A binder for this site on the cupin type-2 domain-containing protein from Flavihumibacter faced a mixed chemical problem. Strands and loops placed hydrophobic side chains beside charged groups and exposed backbone, so covering the greasy parts risked burying polar atoms without a partner. All structures and outcomes described here were computed predictions, and none was tested at the bench.

Target sequence: MLHLNDIPAKEFLPGLFGKMLHGESSTLGVWEIRKGAVIPEHSHVNEQITYITEGELQMTIGGKTTVFGPGNVQVIPPNVPHSGLALTDCRVIDSWTPVREAYR

Starting binder: GISFEEFKRRRGNTNLRQLEEAIRRTIKSEEARAEYVLRILYMFAKEEDPRGRRLVEEVERKGERDPDRILEYYARFVYELRFN

Modelled complex:
Amino acid sequence: MLHLNDIPAKEFLPGLFGKMLHGESSTLGVWEIRKGAVIPEHSHVNEQITYITEGELQMTIGGKTTVFGPGNVQVIPPNVPHSGLALTDCRVIDSWTPVREAYR
Amino acid sequence: GISFEEFKRRRGNTNLRQLEEAIRRTIKSEEARAEYVLRILYMFAKEEDPRGRRLVEEVERKGERDPDRILEYYARFVYELRFN
Repeated sequence: MLHLNDIPAKEFLPGLFGKMLHGESSTLGVWEIRKGAVIPEHSHVNEQITYITEGELQMTIGGKTTVFGPGNVQVIPPNVPHSGLALTDCRVIDSWTPVREAYR
Repeated sequence: GISFEEFKRRRGNTNLRQLEEAIRRTIKSEEARAEYVLRILYMFAKEEDPRGRRLVEEVERKGERDPDRILEYYARFVYELRFN
């Protein structure tokens, strides 16, 4: 059993702090995102499920821009381009299936 | 679709414009800007897509250190994601 406090945070980009837990088939990412941080547009083969637990994150997914707040959840299908802008400090939980190898 | 040159001229991706603006406002050193944009290129292009990998290999081969030139490689990658 792991506690989130036992997982070291990494600054993936300025203002984007993540903790990653890799299983055999999936990765769970726990993000703290500073207001104004920009998540560059990208895509990946992994299906992603994004859950906003705190703050407001503007996301563009497949060309559609929406502001996600606490409680909002979204499936991002494989290979769909997506990007983000943190309108406030945010806390976000992502899952990726299969394992997000780029974040090992 | 549009050509890459037209895409580039229009700053035709809001995310790229926001990224460029954030870099300019928050990072003052050109060396630090280059490091930041290289990290983006590695994390979001090289590790995610063969097209991104090819662009990163060219950046490395040329020894490119100008943050604006490196960001142009990332803009080309985004263009390829959107239009090819």

In the starting model, binder residues L19, Y36, I40, M43 and F44 covered a patch formed by target F12, L13, P14, V38 and P40. Binder N15 hydrogen-bonded to the backbone of target I39 and E41, while binder E48 and R82 formed salt bridges with target R100 and E41, respectively.

The first candidate, R39A+E47F+Y74F+R82Q, brought a large predicted loss, and the complex could not be modelled reliably. Binder R39 and E47 had been marginal, but Y74 had hydrogen-bonded to the backbone of target E41, and R82 had paired with its carboxylate. Phenylalanine lacks the hydroxyl and glutamine the charge, so weaker recognition of E41 was a plausible cause.

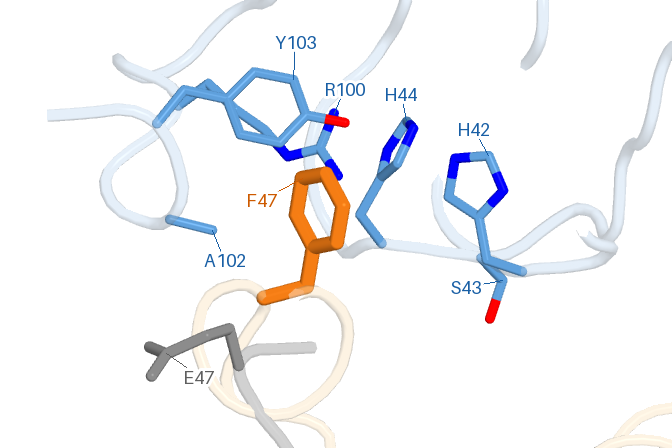
E47F, overlaid on the earlier pose near target H42, R100 and A102, with the old side chain gray, the new one orange and target residues blue. Only one of the repeated predictions is pictured each time, with dashes for its possible hydrogen bonds; the text goes by what most predictions agree on, which may be fewer bonds.

Predicted affinity also fell steeply with Q18I+Y36F+Y74F+V78P, which yielded no dependable structure. Binder Y36 had rested against target L13 and P14, and V78 against target E41. Besides removing the Y74 hydroxyl again, this candidate put proline into helix 5, possibly distorting it.

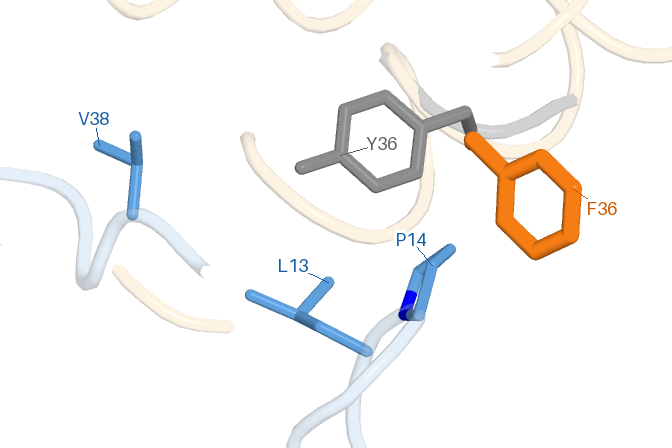
Y36F, overlaid on the earlier pose beside target L13, P14 and V38.

F77Y was predicted to boost binding and became the best design so far. The phenylalanine in helix 5 had made no lasting contact, whereas the tyrosine just reached target S43. As a lone swap, it showed that an added hydroxyl was favored at this polar edge, although so faint a contact explained little.

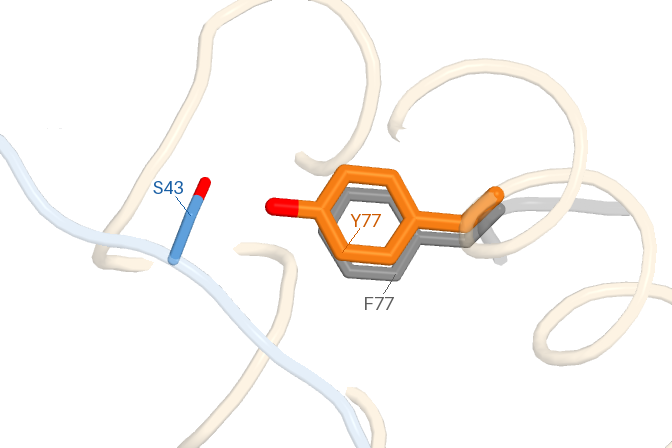
F77Y beside target S43.

L19I+E30P+M43I+A45V gave a predicted gain and was carried forward. Binder I19 kept the leucine's contacts with target V38 and P40, and I43 stayed on target F12 while leaving Y103. Neither P30 nor V45 engaged the target. Elsewhere, binder Q18 settled against target V38 and L85, and binder R39 hydrogen-bonded to the backbone of target E11. The branched side chains may have improved the fit, but no swap could be credited individually.

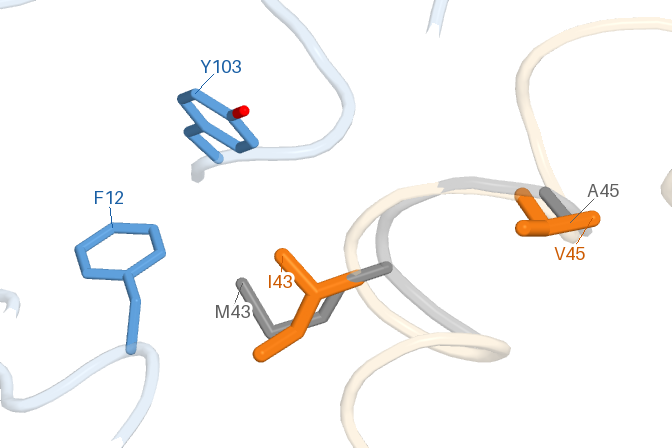
M43I and A45V, with target F12 and Y103.

G12S+I19L+I43M+V45G was inferior by the score to the best design so far. The restored methionine traded target F12 for L13 and Y103, while binder S12 and G45 lay away from the interface. L19 still met target V38 and P40, but binder Q18 lost its hold on V38 and L85. Closer contact between binder E48 and target R100 and A102 apparently did not compensate, and glycine may have loosened helix 3.

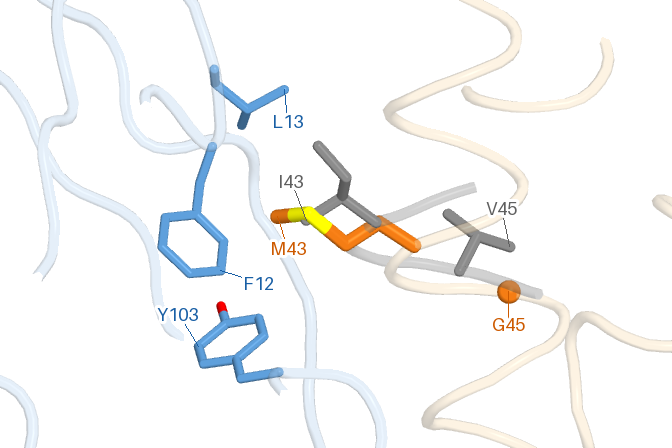
I43M and V45G, with target F12, L13 and Y103.

I19Y+Y36H+R39Q+R82K was predicted to diminish binding greatly. Binder Y19, H36 and K82 kept their predecessors' partners, including the salt bridge to target E41. Q39, however, only grazed target F12, where the longer arginine had hydrogen-bonded to the backbone of E11 and F12 and lain along L13. That change, with the release of binder Q18, offered the likeliest explanation.

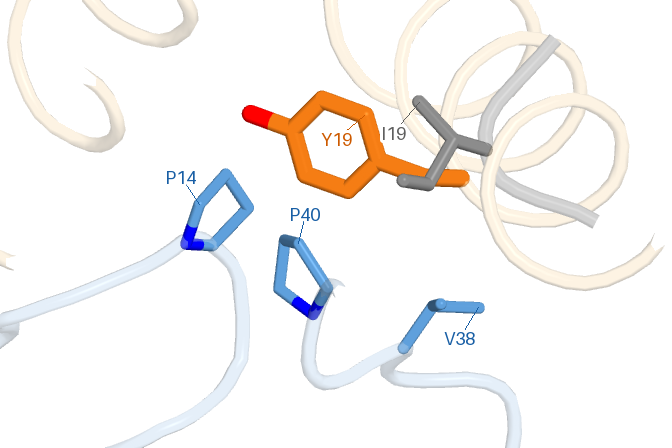
I19Y among target P14, V38 and P40.

With R11Y+I19L+I23L+K62R, predicted affinity fell sharply. Binder Y11 and R62 made no stable contact, L23 skimmed target P14, and L19 retained V38 and P40. Yet the Q18 contacts disappeared again, as did the bond from binder R39 to target E11. Q18 had now slipped whenever I19 was replaced, suggesting that isoleucine helped to seat helix 2.

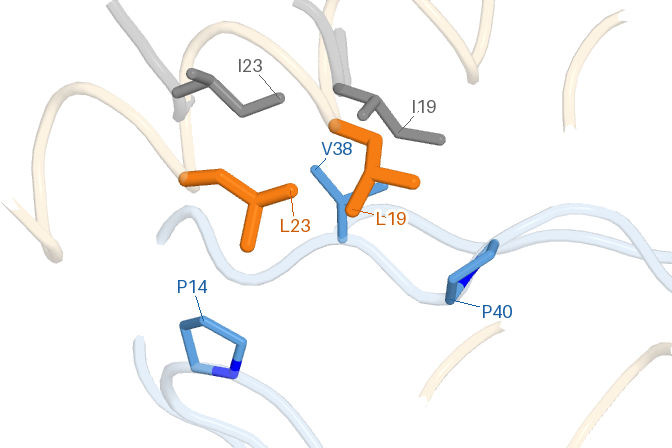
I19L and I23L near target P14, V38 and P40.

Y36H+F44Y+E48R+L81I produced a large predicted loss and left the binding mode unresolved. Binder F44 had nestled among target L13, P40 and H42, where a hydroxyl might be hard to accommodate, and binder L81 had met target H42 and P81. E48R replaced the acidic partner of target R100 with a like charge, inviting repulsion.

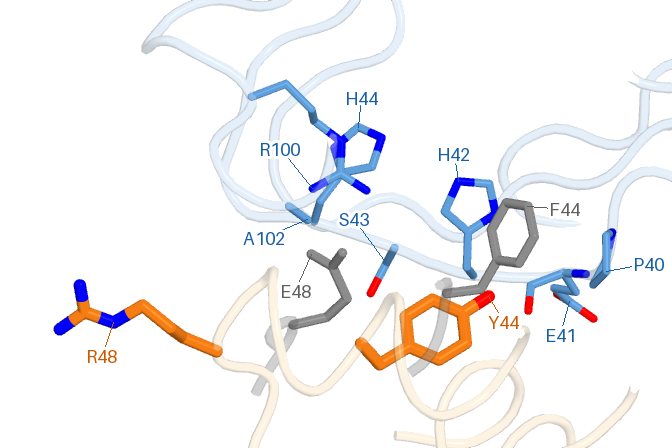
F44Y and E48R, overlaid on the earlier pose near target P40, H42 and R100.

R39F+F44Q+Y74N+V78T was far inferior by the score, with no trustworthy placement. Phenylalanine could not supply the backbone hydrogen bonds of binder R39, and glutamine put a polar group in the largely hydrophobic seat of F44. Asparagine was probably too short to reach the target E41 backbone as Y74 had.

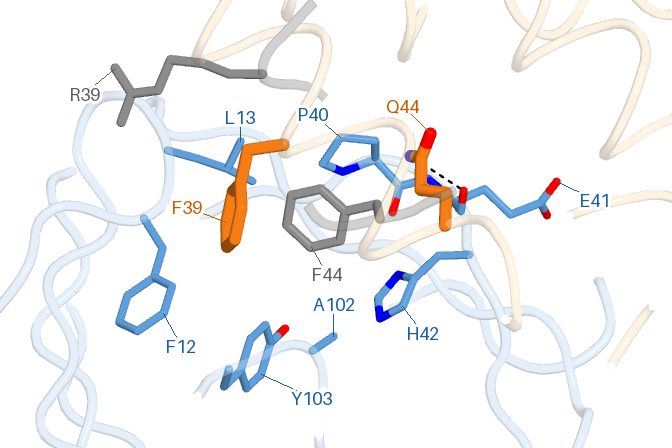
F44Q and R39F, with target F12, L13, P40 and H42.

A22H left predicted affinity essentially unchanged and was not retained. The alanine in helix 2 had brushed target V38, and the histidine brushed G36 instead. There seemed to be room for a ring, but it found no substantial contact.

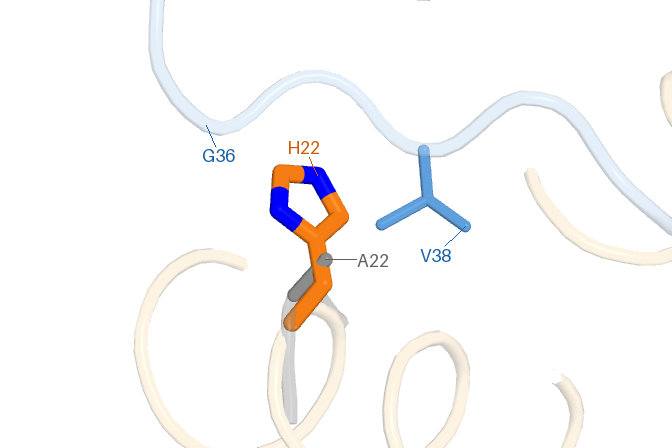
A22H near target G36 and V38.

A steep predicted loss followed Q18D+R39S+Y74T+R82L, for which the pose was uncertain. Aspartate brought charge to where binder Q18 had lain against hydrophobic target V38 and L85. The other swaps removed side chains that had bonded to target E11, F12 and E41, so several causes were possible.

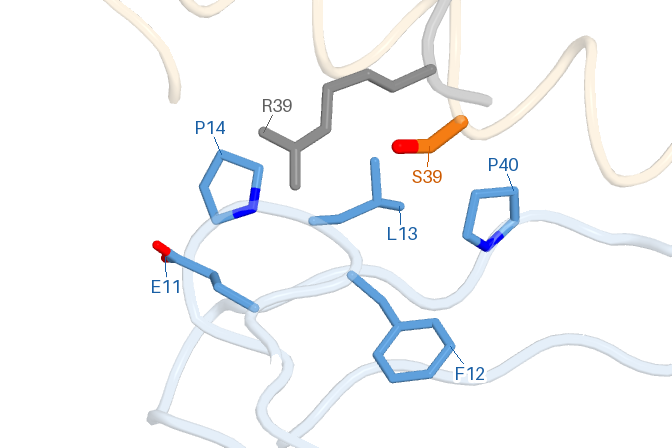
R39S, overlaid on the earlier pose beside target E11, F12 and L13.

N13D+Y36F+I40V+E48H was predicted to diminish binding severely, and no credible complex emerged. Binder N13 had hydrogen-bonded to target E41, which an aspartate would tend to repel. Valine offered less bulk than binder I40 against target L13 and P40, and a mostly neutral histidine could hardly maintain the salt bridge to target R100.

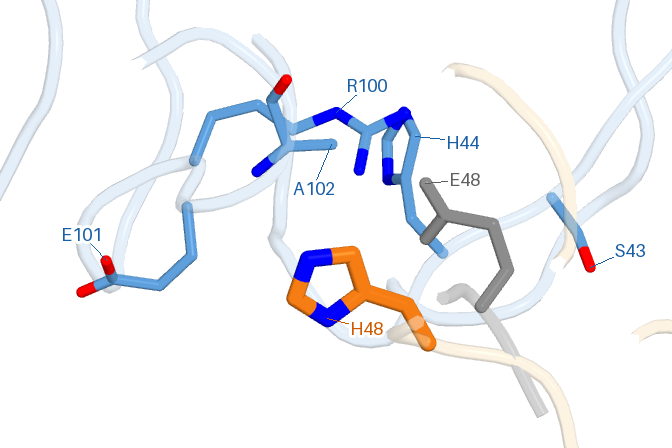
E48H near target H44, R100 and A102.

Q18Y+R39Q+F44R+Y74H likewise scored far below the best design so far and could not be positioned with confidence. Arginine introduced charge where binder F44 had covered target L13 and P40. The shorter side chains at binder positions 39 and 74 probably also gave up their backbone hydrogen bonds.

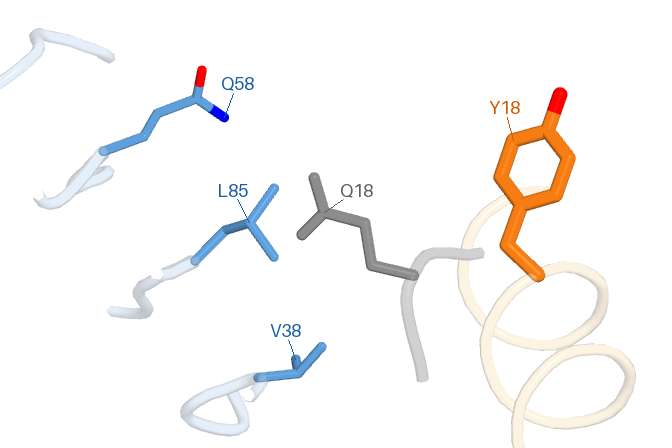
Q18Y, overlaid on the earlier pose near target V38, Q58 and L85.

N15Q caused a large predicted loss on its own. The asparagine in helix 2 had hydrogen-bonded to the backbone of target I39 and E41 while touching P40 and S83. Glutamine still touched E41 but bonded to S83 instead. Binder Q18 lost target V38, and binder I19 lost both V38 and P40. One extra methylene thus appeared to spoil the backbone pairing and push the helix off its hydrophobic support.

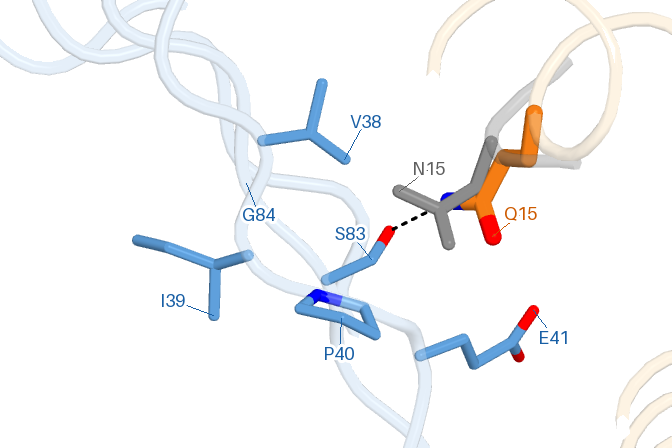
N15Q, with target I39, P40, E41 and S83.

Predicted affinity dropped heavily with R39K+I40L+Y74W+V78L, whose binding geometry remained undetermined. Each swap preserved broad chemical character but altered shape. Lysine lacks the forked donor group with which binder R39 had met the target backbone, and tryptophan lacks the hydroxyl of Y74. The leucines may have fitted poorly against target L13, P40 and E41.

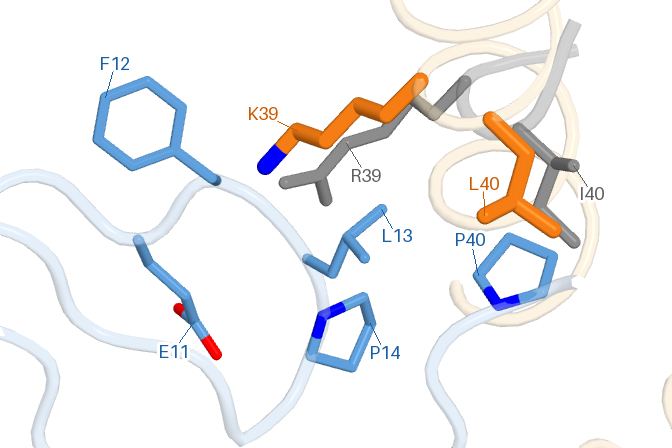
R39K and I40L, overlaid on the earlier pose near target E11, F12, L13 and P40.

N13S+A22H+T26N+I27A was superior by the score and became the best design so far. Binder S13 gave up the hydrogen bond to target E41, and position 27 remained out of contact. H22 now lay against target P14, A37 and V38, while N26 reached P14, which threonine had not. Since A22H alone had been neutral, the accompanying swaps may have helped its ring settle.

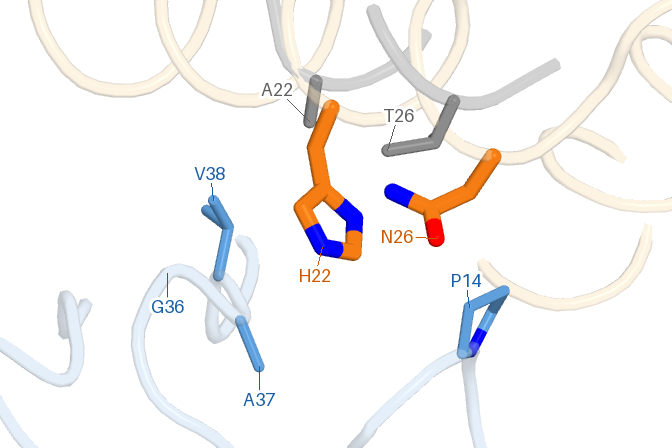
A22H and T26N, with target P14, G36, A37 and V38.

That candidate was the best overall, with a confidently modelled interface and a large predicted gain over the start. It carried N13S+L19I+A22H+T26N+I27A+E30P+M43I+A45V+F77Y. In this model, binder Y77 rested on target H42 and hydrogen-bonded to the S43 backbone.

Final binder: GISFEEFKRRRGSTNLRQIEEHIRRNAKSPEARAEYVLRILYIFVKEEDPRGRRLVEEVERKGERDPDRILEYYARYVYELRFN

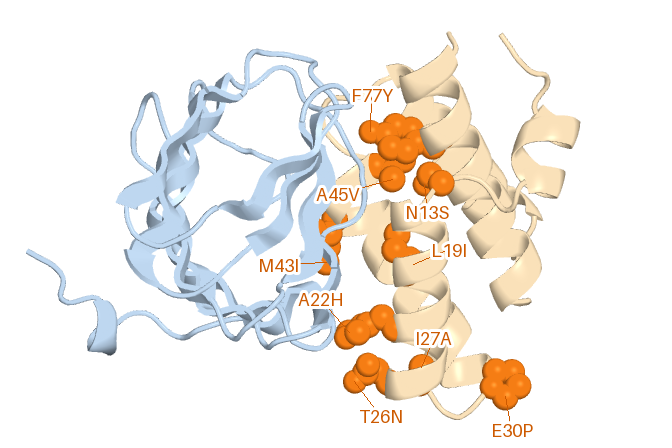
The final complex, with the target pale blue, the binder pale orange and side chains that differ from the start as orange spheres.

The predictions favored a binder that combined hydrophobic cover with precisely placed hydrogen bonds. The clearest preferences, each tested alone, were asparagine at binder position 15, facing the backbone of target I39 and E41, and tyrosine at 77, beside target S43. Evidence from grouped swaps supported binder I19, Y36, I40, I43 and F44 over the target's F12, L13, P14, V38 and P40, with Q18, H22 and N26 extending the rim. It also supported binder R39 and Y74 as donors to the target backbone, and binder E48 and R82 as counter-charges to target R100 and E41. The models argued against lengthening N15 and, less directly, against removing those donors, making F44 polar, or setting like charges opposite the target's own.